# Fitting a nanobody to a mixed surface on mL53

This site on large ribosomal subunit protein mL53, from Euphyllophyta, posed a familiar chemical problem: covering exposed hydrophobic side chains while satisfying the polar and charged groups around them. All structures and binding effects described here were computed, and none was measured.

Target sequence: MLKFLSRVKIEFNALDPRTASCMEFLAQCNARKAKESNPASQVLVKRRTDDEPPKIAVTFVNGVEEVFDATSTPAQSITTMILQKGQSLETEQMFREAGEPWPVLIPEEELHQPAPVTKNLDCSANLHCLSVV

Starting nanobody (VHH): QVQLVESGGGLVQAGGSLRLSCAASGSISSFDFIGWYRQAPGKERELVAAIEIGEGETYYADSVKGRFTISRDNAKNTVYLQMNSLKPEDTAVYYCAAFDFNRDSSYWGQGTQVTVSS

The predicted pose of the binder on its target:
């Protein structure tokens, strides 16, 4: 997940009961596999001493910033959202570098006709409709 | 790379006691805090108890106050959770976790199952 991030800032009070997501997310950021994906990324932790809720703030490599509320959102969900956004941003960059418009425009003349209407038992049932109740 | 290993979990009758241990592969004096989290099936992981290593300040969740005691043994690099008067609602996987502000790093154990039968 650090592949898409230039900076991660995690803020929590160590004695706050809602810190599990921050602690889990930080452990994922410090994993060998995550560090290898982007060694230039910065992971910073701010210890708080107040009652402010735990927060996770990220900066994507393109400069986009997001802040996640870590009180009720599992670390796995935050990781998934980062991966999805990172993939979307990477895809957008590829289209820009290729000179393609974004979002990709598909001309309406490039039609697809749906498959023909499905054949149903209705075609076979009409032989019996008047004789049989 | 610090490793945390939990032990002491198991099956116990309601009203019984267990002592969980969390052994660190390195010195626990380098951590800012060590704590115990638990996760019951279908629930979020929650902080149960923690000890701040420097000044020894402790935290207990309201649901366990008076029944659980966190302590440490620096010579053994181990933190303990003494769980008394156990209730069926204490059934969960218990995780040891530690945080080191000098390294901006958190560490988790693999968890130990605690099951309290009624």
């Amino acid at each position: 997940m650090l592949k898409f991030l230039s900076r991660v800032k995690i803020e929590f009070n160590a004695l706050d009961p809602r810190t599990a997501s921050c602690m889990e997310f930080l452990a994922q950021c410090n994993a060998r596999k995550a560090k290898e994906s982007n060694p230039a990324s910065q992971v910073l932790v701010k210890r708080r001493t107040d009652d402010e809720p735990p927060k996770i703030a990220v900066t994507f490599v393109n400069g986009v910033e997001e802040v996640f509320d870590a009180t009720s959102t599992p670390a796995q969900s935050i990781t998934t959202m980062i991966l999805q956004k990172g993939q979307s941003l990477e895809t957008e960059q590829m289209f820009r570098e290729a000179g393609e418009p974004w979002p990709v425009l598909i001309p309406e003349e490039e039609l697809h006709q749906p498959a023909p209407v499905t054949k149903n038992l209705d075609c076979s049932a009409n032989l019996h409709c008047l004789s049989v109740v | 790379q610090v490793q945390l290993v939990e032990s002491g979990g198991g099956l116990v009758q309601a009203g019984g006691s267990l002592r969980l241990s969390c052994a660190a592969s390195g010195s626990i004096s380098s951590f800012d805090f060590i704590g115990w989290y638990r996760q019951a099936p279908g629930k979020e992981r929650e902080l149960v108890a923690a000890i701040e290593i420097g000044e020894g300040e402790t935290y207990y969740a309201d649901s366990v106050k008076g029944r659980f005691t966190i302590s440490r043994d620096n010579a053994k690099n181990t933190v303990y959770l003494q769980m008394n008067s156990l209730k069926p609602e204490d059934t969960a996987v218990y995780y040891c976790a530690a945080f080191d502000f000098n390294r901006d790093s958190s560490y988790w154990g693999q968890g130990t199952q605690v099951t309290v039968s009624s």

Numbering is sequential along each chain, without an antibody scheme. Every substitution was made in the binder, and each variant was compared with the baseline, the best design up to that point.

## CDR1, CDR3 and the patch around target M23

The first variant combined F to T at position 33 with F to Y at position 99, and predicted affinity fell sharply. Both phenylalanines, in CDR1 and CDR3 respectively, had rested against target F12 and M23. No reliable pose emerged, but shrinking one and adding a hydroxyl to the other plausibly suited this greasy patch poorly.

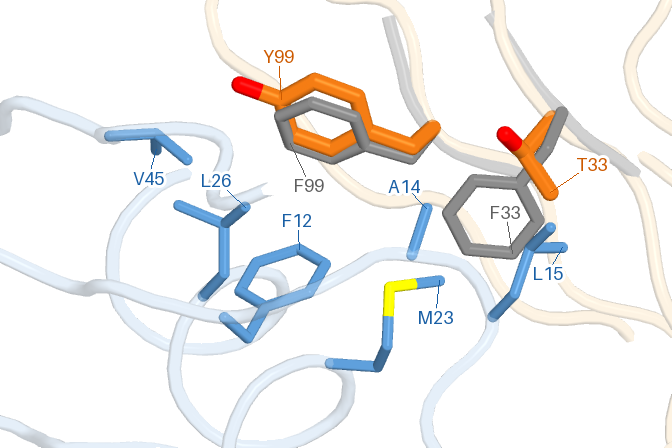
F to T at position 33 and F to Y at 99, overlaid on the baseline pose near target F12 and M23, with old side chains gray, new ones orange and target residues blue. Only one of the repeated predictions is pictured each time, with dashes for its possible hydrogen bonds; the discussion ignores those that don't recur across predictions.

The model suggested that D to H at position 104, S to H at 105 and S to M at 106 left affinity lower. The original residues had hydrogen bonded to target N30 and, through binder S106, to the backbone of target M23 and A27. Bulkier replacements may have crowded that region, though their placement was uncertain.

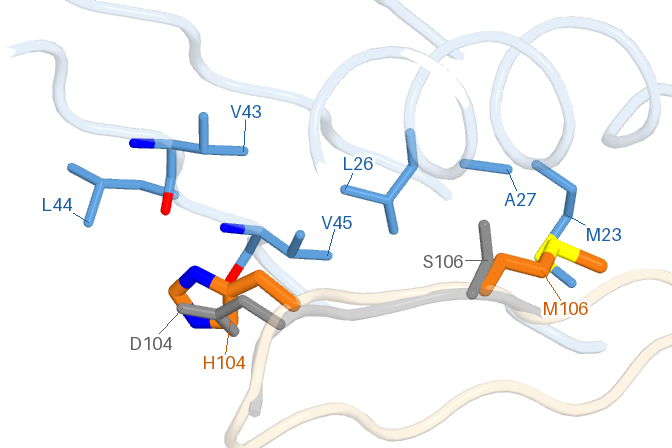
D to H at position 104 and S to M at 106, overlaid on the baseline pose near target M23, A27 and V45.

According to the prediction, the variant with F to Y at position 33 and S to D at 106 bound far worse than the baseline. It gave no dependable structure. A hydroxyl near target F12, or a carboxylate against the helix carrying target M23, could have been costly to bury.

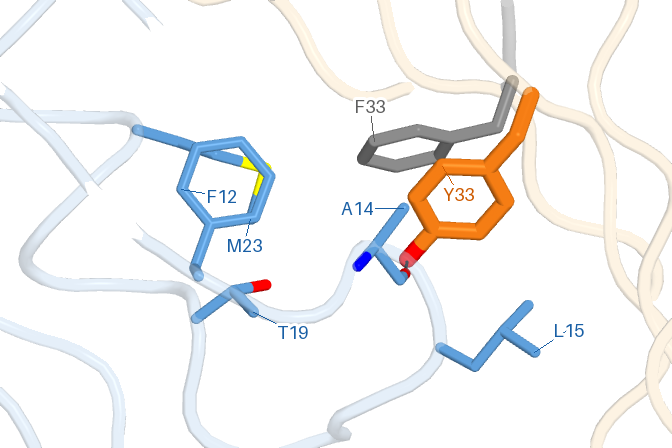
F to Y at position 33 beside target F12, A14 and M23.

Per the model, F to L at position 99, F to Y at 101 and S to A at 105 probably impaired recognition severely. Both rings had touched target V45, and the serine had hydrogen bonded to target N30. Without a trustworthy pose, the loss could not be traced to any one change.

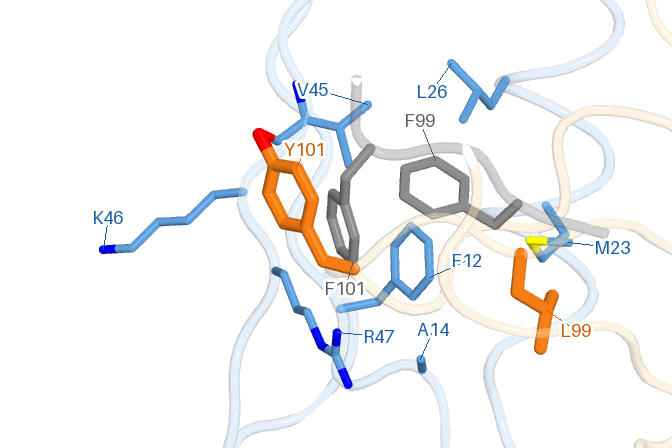
F to L at position 99 and F to Y at 101, overlaid on the baseline pose near target F12, V45 and R47.

Scoring F to S at position 99, D to G at 104 and S to T at 106 suggested much poorer binding. The geometry was unresolved, but serine offered little to replace a ring that had spanned target F12, M23, L26 and V45, and glycine may have loosened CDR3.

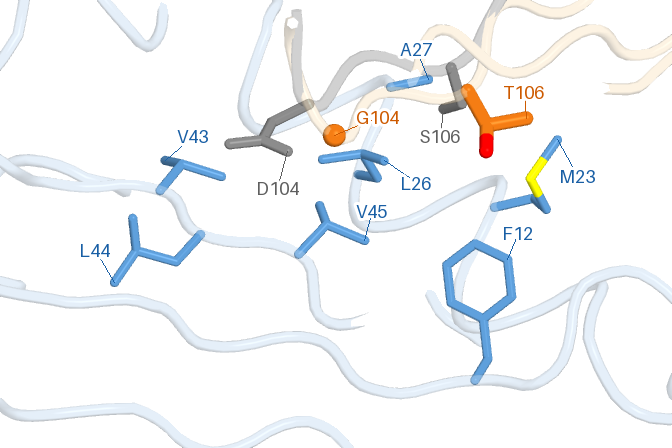
D to G at position 104 and S to T at 106, overlaid on the baseline pose near target M23, L26 and V45.

With F to L at position 99, D to Y at 104 and S to A at 106, the complex was expected to be far more stable. This variant became the baseline. Binder L99 kept target F12 and M23 but gave up L26 and V45. Binder Y104 retained the backbone hydrogen bond to target N30 and covered L44 as well as V45. Binder A106 lost serine's hydrogen bonds but nestled against target M23, L26 and A27, with its backbone bonding to N30. Nearby, binder F33 exchanged target M23 for L15.

Broader nonpolar coverage was a plausible explanation, although no substitution was isolated. The same leucine had appeared in a much weaker variant, so its partners evidently mattered.

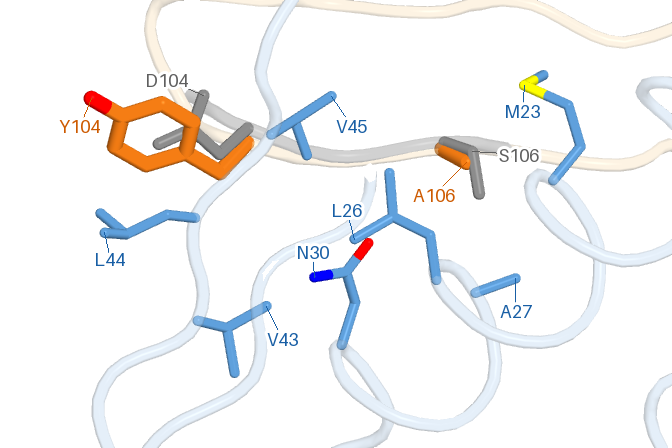
D to Y at position 104 and S to A at 106 beside target A27, N30, L44 and V45.

## The loop at target L15 and the strand at V45

Pairing E to I at position 57 with A to L at 98 greatly weakened predicted affinity. Binder E57 had leaned on target L15, while binder A98 only grazed target M23. The variant could not be placed reliably; leucine may have been too large for the base of CDR3.

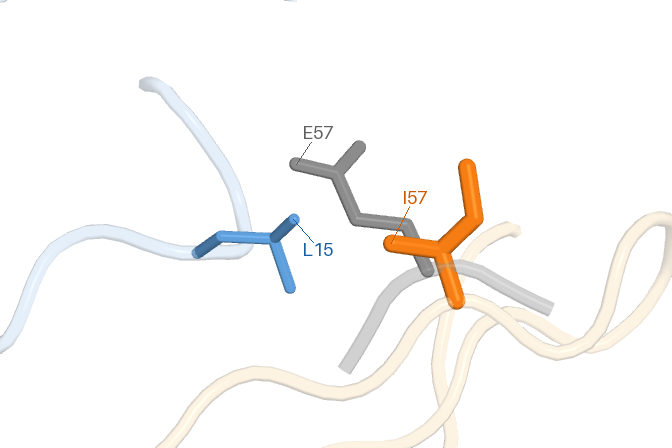
E to I at position 57, overlaid on the baseline pose beside target L15.

The model suggested that L to F at position 99, D to S at 100 and Y to A at 104 left affinity much lower. The restored ring regained target L26 and V45, and position 100 made no lasting contact either way. Binder A104 kept target V45 but lost L44 and the N30 hydrogen bond, which may have outweighed those gains.

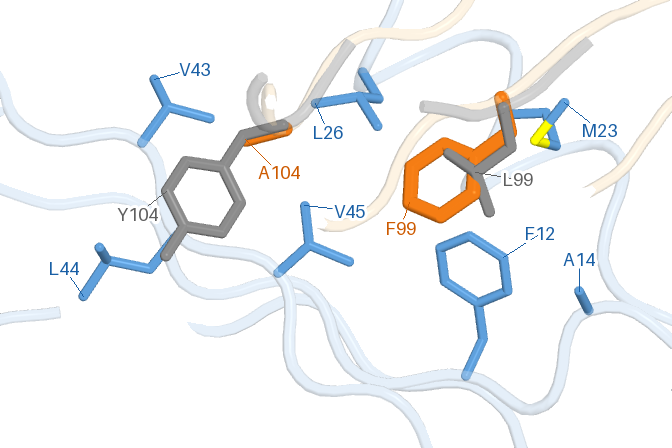
L to F at position 99 and Y to A at 104 beside target F12, L26, L44 and V45.

According to the prediction, the variant with F to A at position 33, F to Y at 101 and N to E at 102 bound better, and all three were carried forward. Binder A33 lost target L15 and merely brushed A14, while binder E52 picked up L15. Binder Y101 lay on target V45 and R47 as phenylalanine had, and position 102 still had no steady partner. These contacts did not clearly explain the gain, but the ring at 33 was dispensable here.

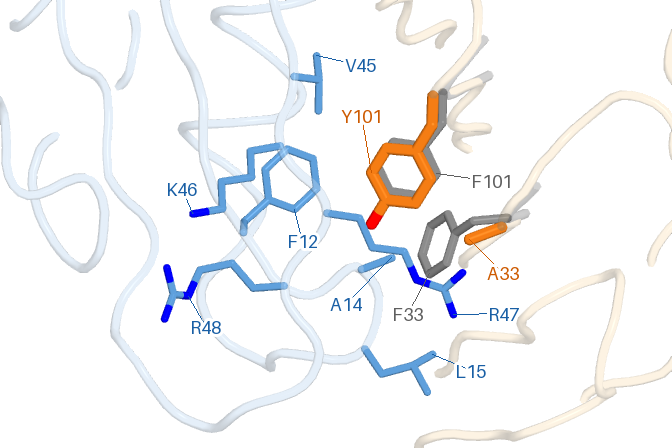
F to A at position 33 and F to Y at 101 beside target A14, L15, V45 and R47.

Per the model, A to I at position 98, Y to F at 101 and S to T at 105 probably damaged recognition badly. Binder A98 and S105 had only skimmed the target helix, and no credible pose remained. Enlarging position 98 again accompanied a large loss, perhaps by disturbing the binder's own packing.

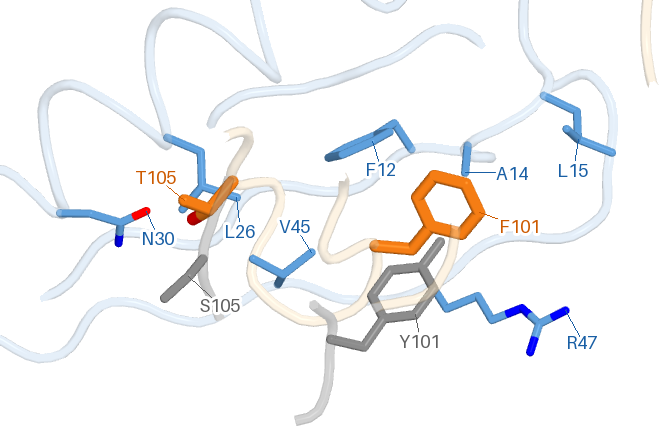
Y to F at position 101 and S to T at 105, overlaid on the baseline pose near target N30, V45 and R47.

Scoring T to E at position 58, L to I at 99 and Y to A at 101 suggested poorer binding. Position 58 lost only a glancing touch on target L15, and isoleucine preserved contact with target F12 and M23. Alanine scarcely reached target V45 and R47, making the missing ring the likeliest cause.

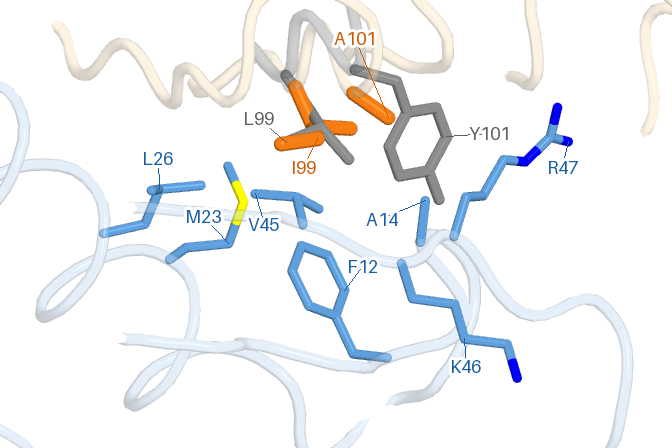
L to I at position 99 and Y to A at 101 beside target F12, M23, V45 and R47.

With L to F at position 99, Y to F at 104 and A to P at 106, the complex was expected to be far less stable. Binder A106 had bonded to target N30 through its backbone. Proline, which lacks an amide hydrogen and restricts backbone shape, was a reasonable suspect, though no firm pose was available to check.

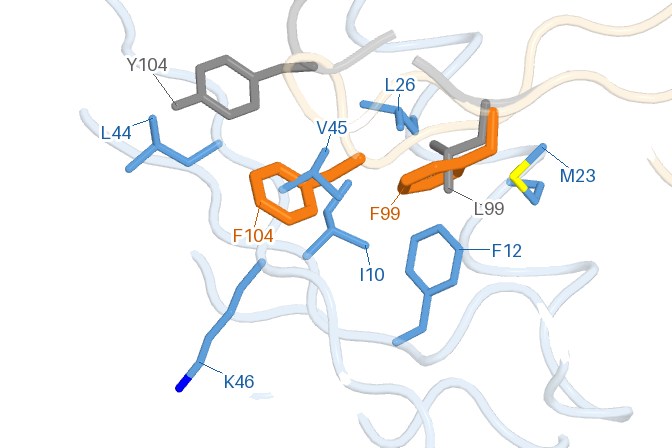
L to F at position 99 and Y to F at 104, overlaid on the baseline pose near target F12, M23 and L44.

## CDR2 and the polar residues of the rim

Combining G to S at position 54 with Y to I at 59 improved predicted affinity, and both joined the baseline. Position 54 had no consistent target contact before or after. Binder I59 kept target L15 and P17 and added D16, suggesting that a compact branched side chain fitted this loop well. Elsewhere, binder L99 and Y101 gained target A14, Y101 also reached target K46, and binder E52 lost its salt bridge to target R47.

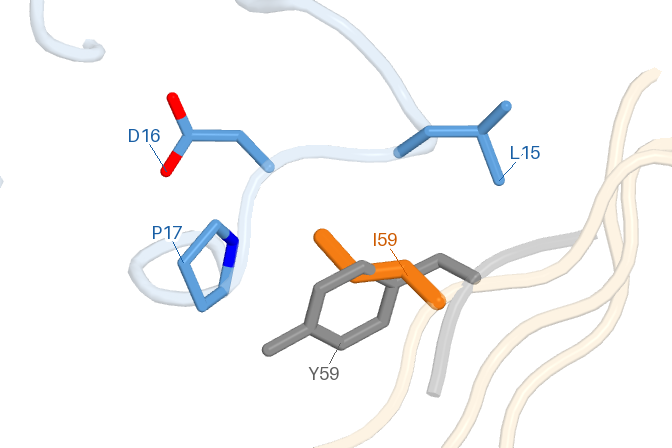
Y to I at position 59 beside target L15, D16 and P17.

The model suggested that D to Q at position 32 and E to L at 52 left affinity far lower. In the baseline, binder D32 formed a salt bridge with target R47, and binder E52 touched target L15. The new arrangement was uncertain, but removing both acids may have left that arginine without a countercharge.

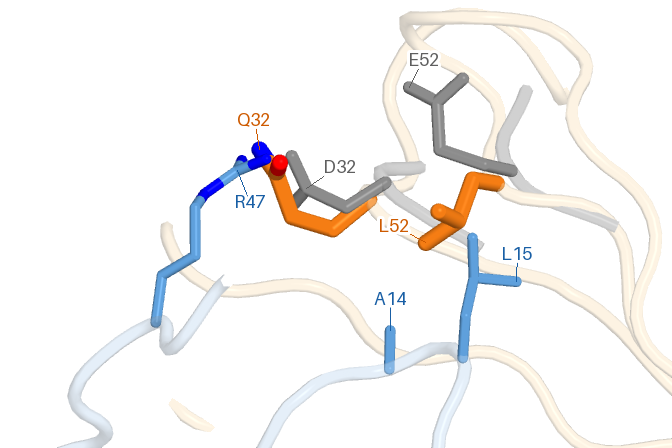
D to Q at position 32 and E to L at 52, overlaid on the baseline pose near target A14, L15 and R47.

According to the prediction, the variant with I to V at position 59, Y to W at 104 and S to D at 105 bound far worse. Valine reached only target L15, while tryptophan reproduced tyrosine's contacts. Binder D105 gained a hydrogen bond to target N30, but binder A106 lost its own. Either that exchange or the reduced coverage of target D16 and P17 could have contributed.

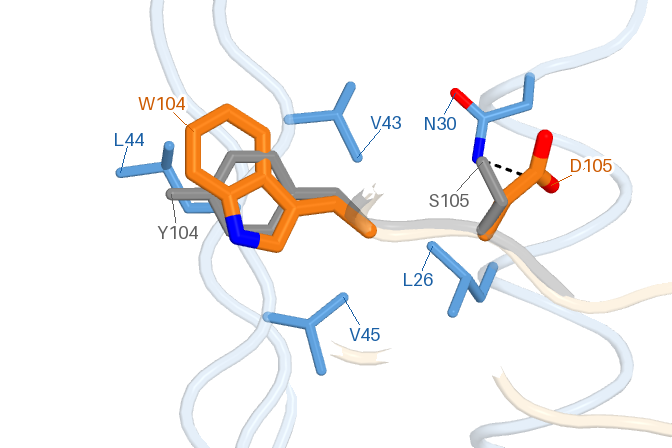
Y to W at position 104 and S to D at 105 beside target N30, L44 and V45.

## The whole interface

The best design carried A33, S54, I59, L99, Y101, E102, Y104 and A106, and was predicted to bind far better than the starting nanobody, with a confidently modelled interface.

Final sequence: QVQLVESGGGLVQAGGSLRLSCAASGSISSFDAIGWYRQAPGKERELVAAIEISEGETIYADSVKGRFTISRDNAKNTVYLQMNSLKPEDTAVYYCAALDYERYSAYWGQGTQVTVSS

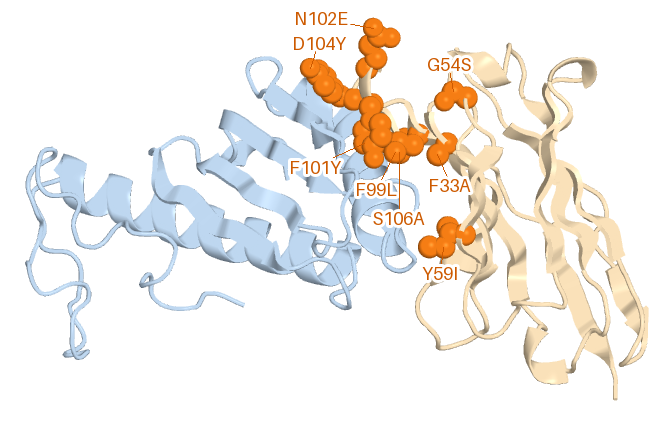
The final complex, with the target pale blue, the binder pale orange and side chains that differ from the start shown as orange spheres.

The predictions favored nonpolar side chains sized to each patch: leucine at binder position 99 against target F12 and M23, alanine at 106 against the helix, and isoleucine at 59 across target L15 to P17. Tyrosines at binder 101 and 104 covered the strand around target V45, with Y101 also hydrogen bonding to the backbone of target F12 and A14.

The favored polar anchors were backbone bonds from binder 104 and 106 to target N30, and an acid at binder 32 facing target R47. The unvaried framework also took part, with binder Y37, R45 and W108 engaging target T19, E24 and M23 respectively.

Because substitutions always came in groups, the cautions remained inferences. The predictions favored avoiding bulk at binder position 98, polar side chains at 99, large, charged or proline residues at 106, loss of the rings at 101 or 104, and removal of both acids at 32 and 52.